# Editing a minibinder against a bacterial PIN domain protein

A tyrosine on one helix of the target is the landmark of this site, which also takes in prolines, a leucine-rich patch and an acidic C-terminal end. The target is a predicted nucleic acid-binding protein from bacteria that contains a PIN domain, and the binder has 69 residues in four helices. Every structure and outcome here comes from computation rather than experiment.

Target sequence: MGSGIVIADAGPLIGLARLQKLTLFKDLFGEVLITHIVHGELFPATDHNDQPQIVEALNEGWLKIVDVDVGEWKPFSAGVDAGEGSAIFLACELASALLIIDDRSGRSEAKAHKLKFMGTAAVVGLAKLKGLIPLAAPVLYDLQASGYRLSNTVIETVLADVGE

Starting binder: MSKEYKEALKRFAKYAGMSYEELLELVRKRKKDPEYRKEVLESIEEFRKKYPKYYKKNEKYYKKLEKLR

Co-folded model of the target and the binder:
Amino acid sequence: MGSGIVIADAGPLIGLARLQKLTLFKDLFGEVLITHIVHGELFPATDHNDQPQIVEALNEGWLKIVDVDVGEWKPFSAGVDAGEGSAIFLACELASALLIIDDRSGRSEAKAHKLKFMGTAAVVGLAKLKGLIPLAAPVLYDLQASGYRLSNTVIETVLADVGE
Amino acid sequence: MSKEYKEALKRFAKYAGMSYEELLELVRKRKKDPEYRKEVLESIEEFRKKYPKYYKKNEKYYKKLEKLR
Repeated sequence: MGSGIVIADAGPLIGLARLQKLTLFKDLFGEVLITHIVHGELFPATDHNDQPQIVEALNEGWLKIVDVDVGEWKPFSAGVDAGEGSAIFLACELASALLIIDDRSGRSEAKAHKLKFMGTAAVVGLAKLKGLIPLAAPVLYDLQASGYRLSNTVIETVLADVGE
Repeated sequence: MSKEYKEALKRFAKYAGMSYEELLELVRKRKKDPEYRKEVLESIEEFRKKYPKYYKKNEKYYKKLEKLR
């Protein structure tokens, strides 16, 4: 068996796919799950430049869609959107899951459910530590420059943690 | 596995709310790649060109990295 289960919100996937770095998820974790609700958020009616890499990940089978029925389950916070809520729900149903999620409301919700979680910047930091990328800094600043909401403070914390 | 690598993983595990052993199981052991040093040097040069302000802020660390491998 080996690794635990990794579940991703849409944002981290979109952010890395824009940089042609989506395969960092594959190389770090092997298999990544998304809910069908998160999947819907990745493919709105308007085409986006990140979609081809996400389609490839689905076709290769390392990014997998899990249908979920949240039923009457609701997050504690009204600030958690449907995609985030479904990912958190799935993490609650699967023991030992790690959730990849960036939004403050979603992270607070995950913490309230005592879930294991980390953000995209941490994923980039782990990729650097594993030697999948030679430096974390250019990837983190590219992510920020592409419009992803990633503060200088978060970037600097990760860089310090990985010895950059 | 270097001391710095292990301590970094411990910090990431703590941030994620998991044990070090759980994170280590999730992230496979680092493998050496003969082309890795070349990739590091190229990445430092690209970073310097694209983000000169941020490169200069941490210039000492990047120059040290160039010398190690």

Each step edits the parent, meaning the best design so far. Target residues are marked as such, and the rest are the binder's.

## Step 1: L26I, Y54Q

With L26I and Y54Q, predicted affinity increases, giving a new parent. On helix 2, Ile26 stays against target Phe29 but trades target Gly4 and Val6 for Ala97. On helix 4, Gln54 rests against target Tyr141, as the tyrosine did. Asn58 also gains a hydrogen bond to the backbone of target Glu164. Neither edit can take sole credit.

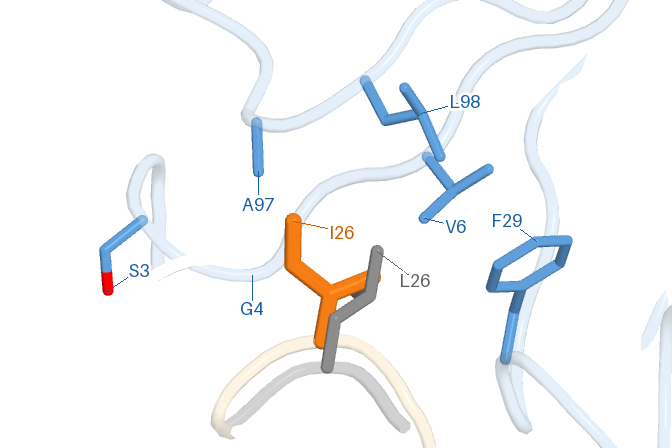
L26I, with the old side chain gray, the new one orange, and target residues including Val6, Phe29 and Ala97 blue. Each close-up shows one of several predicted models, with close polar atoms joined by dashes; a bond that most other predictions lack is treated as absent in the text.

## Step 2: A16M, Y36E, K57E

A16M, Y36E and K57E increase predicted affinity greatly and are carried forward. The pose shifts, and position 16 exchanges a backbone hydrogen bond with target Phe117 for nonpolar contact with target Phe29 and Leu126. That burial may outweigh the apparent costs: Glu36 loses the tyrosine's contact with target Gly131 and Pro134, and Glu57 replaces a salt bridge to target Glu156 with a like charge.

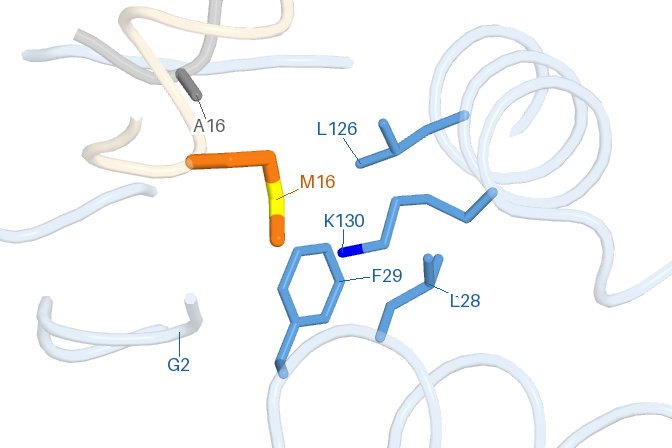
A16M near target Phe29 and Leu126, with the old binder overlaid on the new pose.

## Step 3: F12I, M16Y

After F12I and M16Y, predicted affinity decreases sharply, so the parent stays. Phe12 on helix 1 covers target Ala122, Leu126, Leu129 and Val162, whereas Ile12 reaches only target Asp161. Tyr16 moves onto much of the vacated patch but leaves target Phe29, apparently a poor exchange.

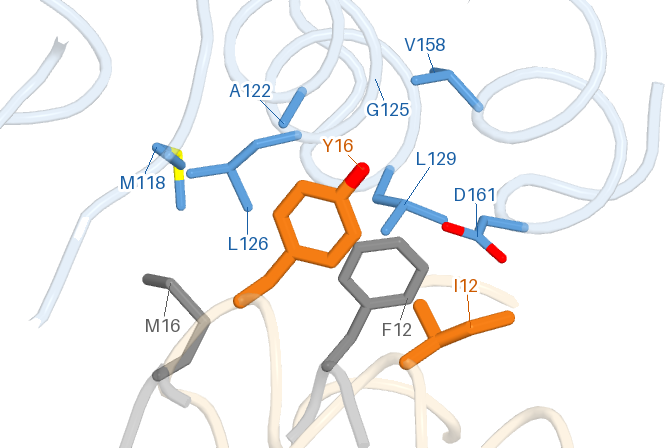
M16Y and F12I near target Ala122, Leu126 and Leu129, with the old binder overlaid on the new pose.

## Step 4: K14D, E36Y

K14D and E36Y increase predicted affinity, and both are kept. Lys14 only grazes target Lys116, while the oppositely charged Asp14 forms a salt bridge with it. The restored Tyr36 again lies against the target's loop at Gly131 and Pro134. Either change could help.

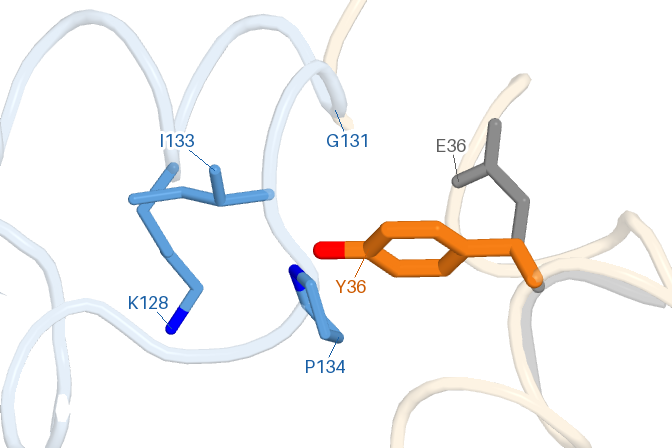
E36Y beside target Gly131 and Pro134.

## Step 5: I26T, R30W, Y51Q

I26T, R30W and Y51Q bring a large decrease in predicted affinity and are dropped. The variant cannot be placed reliably, so only the old contacts offer clues. Ile26 touches target Lys130, Arg30 hydrogen-bonds to the backbone of target Gly131, and Tyr51 both packs and hydrogen-bonds with target Tyr141 and Asp142.

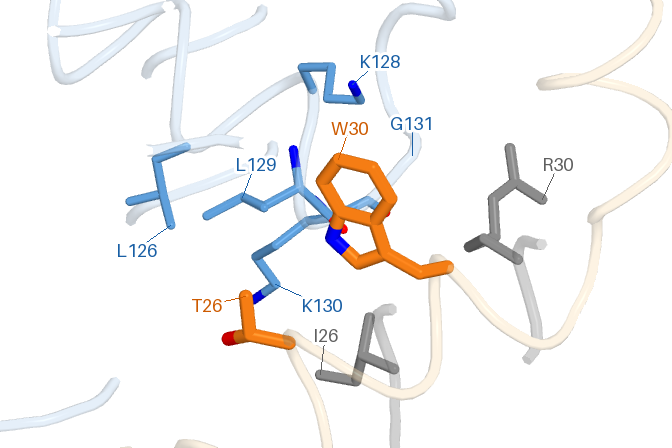
R30W and I26T near target Lys130 and Gly131, with the variant overlaid on the parent's pose.

## Step 6: E39K, F47M

With E39K and F47M, predicted affinity decreases steeply, and the parent stands. No trustworthy pose emerges. In the parent's helix 3, Glu39 meets target Pro134, and Phe47 sits against target Ala137, Pro138 and Tyr141. A flexible methionine may substitute poorly for that ring, though the charge reversal could also matter.

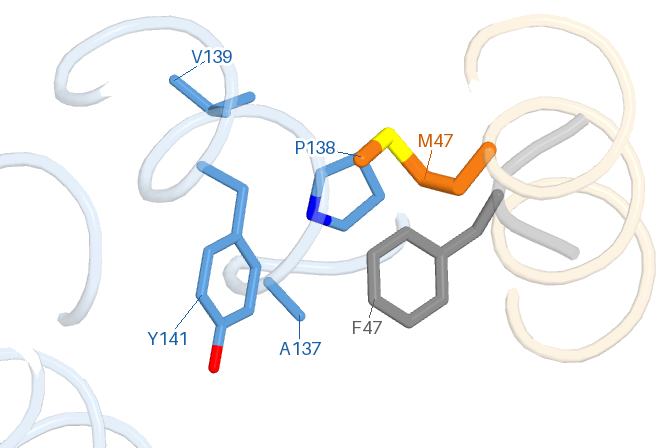
F47M near target Pro138 and Tyr141, with the variant overlaid on the parent's pose.

## Step 7: A8L, Y61L

A8L and Y61L decrease predicted affinity greatly, and neither is kept. Ala8 fits against target Asp161, but Leu8 merely brushes target Leu129, and Phe12 loses target Ala122 and Val162. The larger side chain may be prying helix 1 away. Leu61 still touches target Glu164 but lacks the tyrosine's hydrogen bond to the backbone of target Gly163.

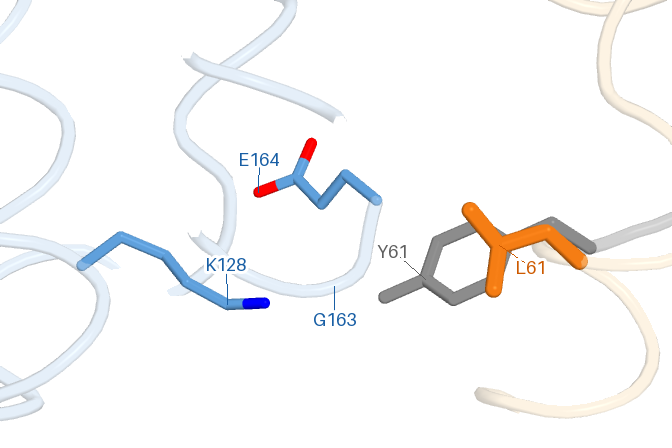
Y61L beside target Gly163 and Glu164.

## Step 8: D14E, Y15D, E46Y

Under D14E, Y15D and E46Y, predicted affinity decreases sharply, leaving the parent in place. Glu14 keeps the charge but loses the salt bridge to target Lys116. Asp15 hydrogen-bonds to that lysine through its backbone, giving up the ring's packing against target Leu98, Lys116 and Met118. Tyr46 newly reaches target Pro138 and Asp142, apparently without compensating.

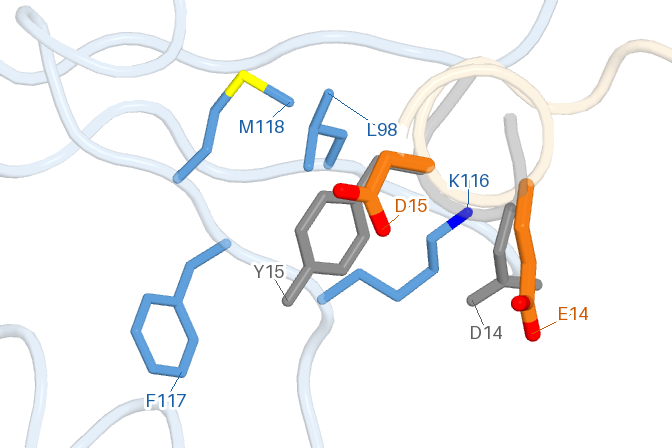
Y15D and D14E near target Leu98, Lys116 and Met118.

## Step 9: M18E, L23W, Q54W

M18E, L23W and Q54W cause a large decrease in predicted affinity and are discarded. Their own contacts don't explain it: Glu18 gains a salt bridge to target Lys130, Trp23 adds target Leu126, and Trp54 adds target Asn152. Losses elsewhere, including the bridge from Asp14 to target Lys116, suggest a disturbed fit.

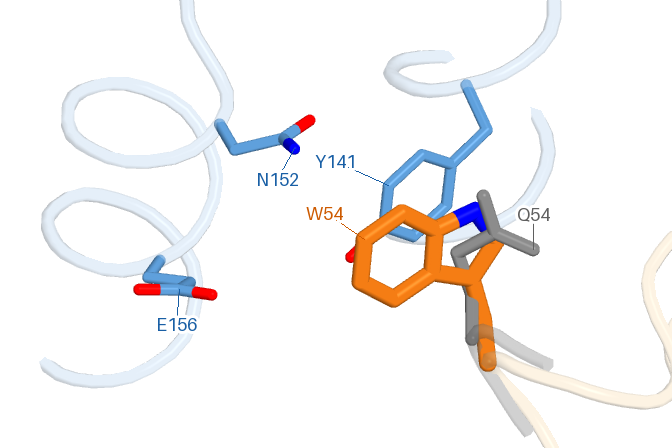
Q54W with target Tyr141, Asn152 and Glu156.

## Step 10: M16S, F47N

With M16S and F47N, predicted affinity decreases greatly, so the parent remains. The variant has no dependable pose. Met16 covers target Phe29 and Leu126, and Phe47 covers the patch beside target Tyr141. Smaller polar side chains probably leave those surfaces poorly buried.

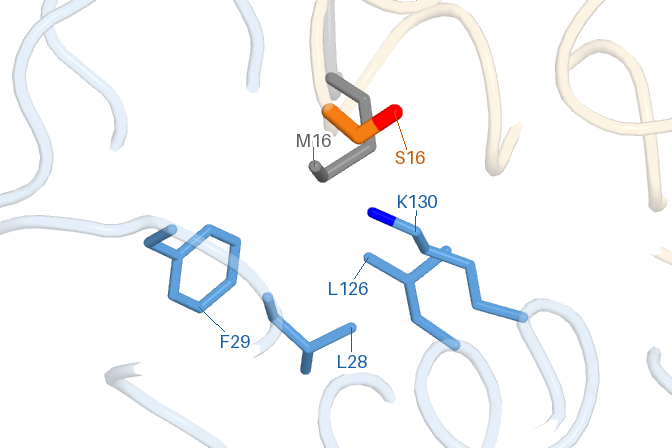
M16S near target Phe29 and Leu126.

## Step 11: R11H, Y61Q

R11H and Y61Q leave predicted affinity about unchanged and are not adopted. His11 loses the salt bridge to target Asp161, and Gln61 loses the hydrogen bond to target Gly163. These bonds seem dispensable, although new contacts, such as a hydrogen bond from Tyr62 to target Glu164, may compensate.

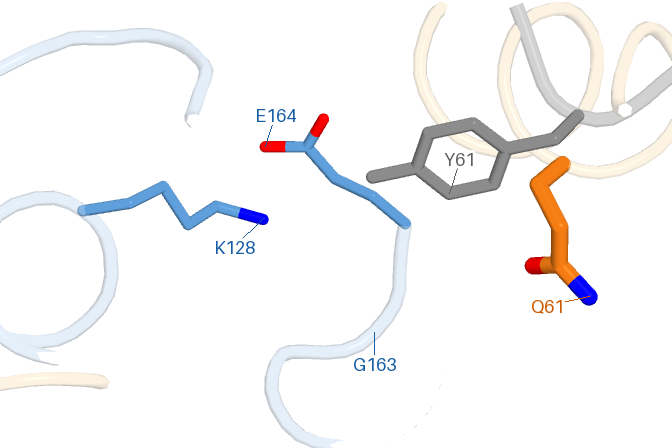
Y61Q beside target Gly163 and Glu164.

## Step 12: Y5W, R11A

Y5W and R11A decrease predicted affinity steeply and are dropped. Tyr5 lies along target Asp161, Val162 and Gly163, whereas Trp5 spreads onto target Ala122 and Leu129, which Phe12 loses. Ala11 gives up the salt bridge, but step 11 tolerates that loss, so competition between the rings is the likelier cause.

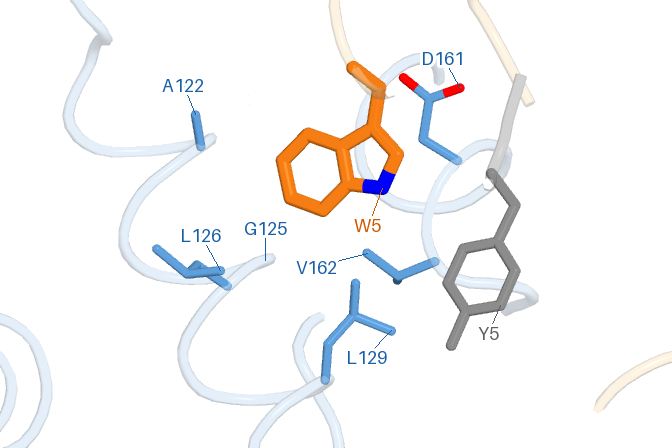
Y5W near target Ala122, Leu129 and Val162, with the old binder overlaid on the new pose.

## Step 13: L9F, I26R

After L9F and I26R, predicted affinity decreases greatly, and the parent is retained. Phe9 touches target Leu129, as the leucine does. Arg26 brings a positive charge close to target Lys130, where isoleucine offers nonpolar contact, so repulsion is plausible. Met16 also loses target Phe29.

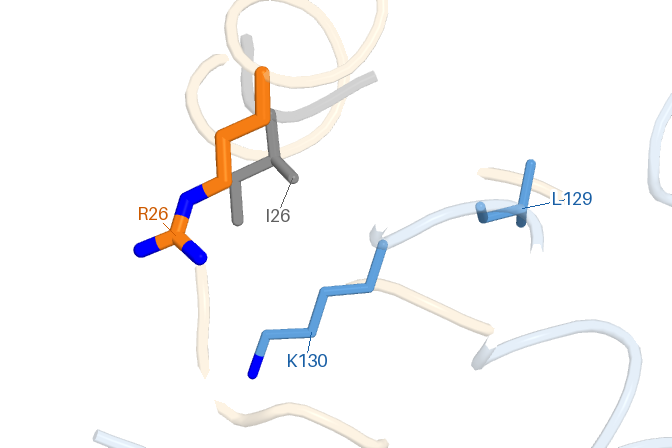
I26R beside target Leu129 and Lys130.

## Step 14: Y15V, K50R

With Y15V and K50R, predicted affinity holds roughly steady, and the parent stays. Arg50 preserves the salt bridge to target Asp142. Val15 keeps only target Leu98, while Phe12 picks up target Met118. Read alongside step 8, this hints that position 15 needs nonpolar contact more than a ring.

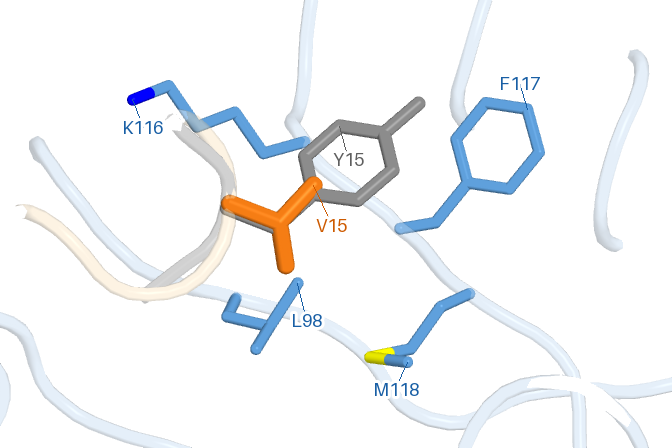
Y15V near target Leu98 and Met118.

## Step 15: Q54M, E57F

Q54M and E57F decrease predicted affinity sharply and are not kept. They remove the polar group beside target Tyr141 and the like charge near target Glu156, yet the binder's placement becomes uncertain. The old contacts don't explain why.

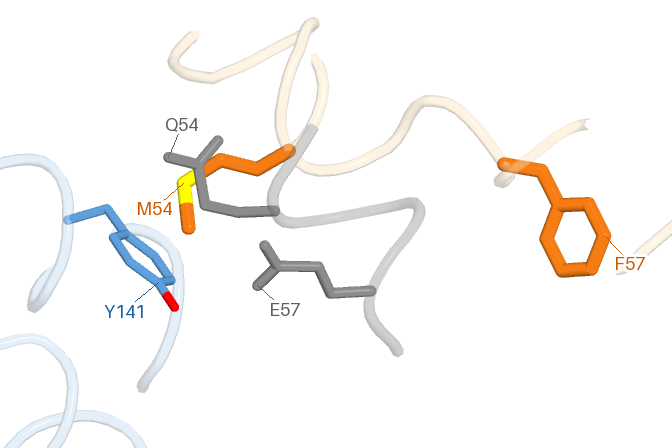
Q54M and E57F with target Tyr141, the variant overlaid on the parent's pose.

## Step 16: R11H, Y36I

R11H and Y36I produce a large decrease in predicted affinity, so both are discarded. His11 again loses its salt bridge, while Ile36 leaves target Pro134 and scarcely reaches target Gly131. Since R11H is tolerated in step 11, suspicion falls on the missing ring, whose cost other edits may mask in step 2.

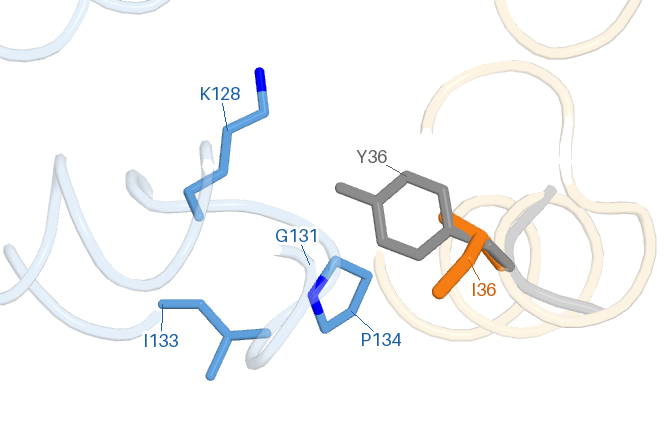
Y36I beside target Gly131 and Pro134.

## Step 17: L9Q, S43H, I44M

With L9Q, S43H and I44M, predicted affinity decreases greatly, and the parent stands. Local contacts explain little: Gln9 keeps target Leu129 and adds a hydrogen bond to the backbone of target Asp161, His43 keeps target Pro134 and Leu135, and position 44 remains marginal. Tyr36, however, comes off the target's loop, which may contribute.

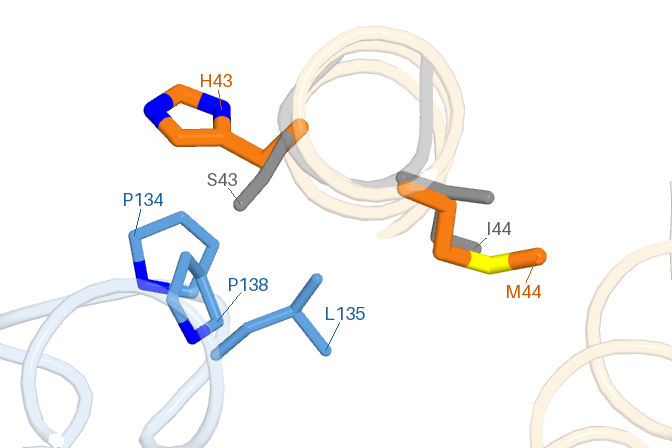
S43H and I44M near target Pro134 and Leu135.

## What the predictions favor

The best design comes from step 4, with predicted affinity far above the start and a confidently modelled interface. It carries K14D, A16M, L26I, Y54Q and K57E, with Tyr36 restored.

Final binder: MSKEYKEALKRFADYMGMSYEELLEIVRKRKKDPEYRKEVLESIEEFRKKYPKQYKENEKYYKKLEKLR

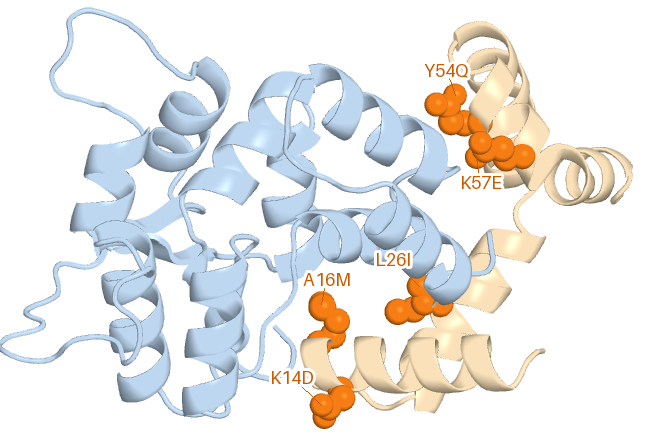
The final complex, with the target pale blue, the binder pale orange, and side chains that differ from the start as orange spheres.

Because edits come in groups, the preferences at single positions are inferences. The predictions favor Phe12 and a flexible, nonpolar Met16 over the patch formed by target Phe29, Ala122, Leu126 and Leu129. They also favor aromatic rings further along the site: Tyr36 against target Pro134, and Phe47 and Tyr51 around target Tyr141.

At the edges, the favored design has aspartate at 14 facing target Lys116 and a positive charge at 50 facing target Asp142. Position 15 accepts tyrosine or valine, and positions 11 and 61 allow some variation.

The changes to avoid appear to be extra bulk at 5 or 8 that displaces Phe12, small polar residues at 16 and 47, and a positive charge at 26 beside target Lys130. Added contacts do not raise predicted affinity here when they come at the expense of the central hydrophobic packing.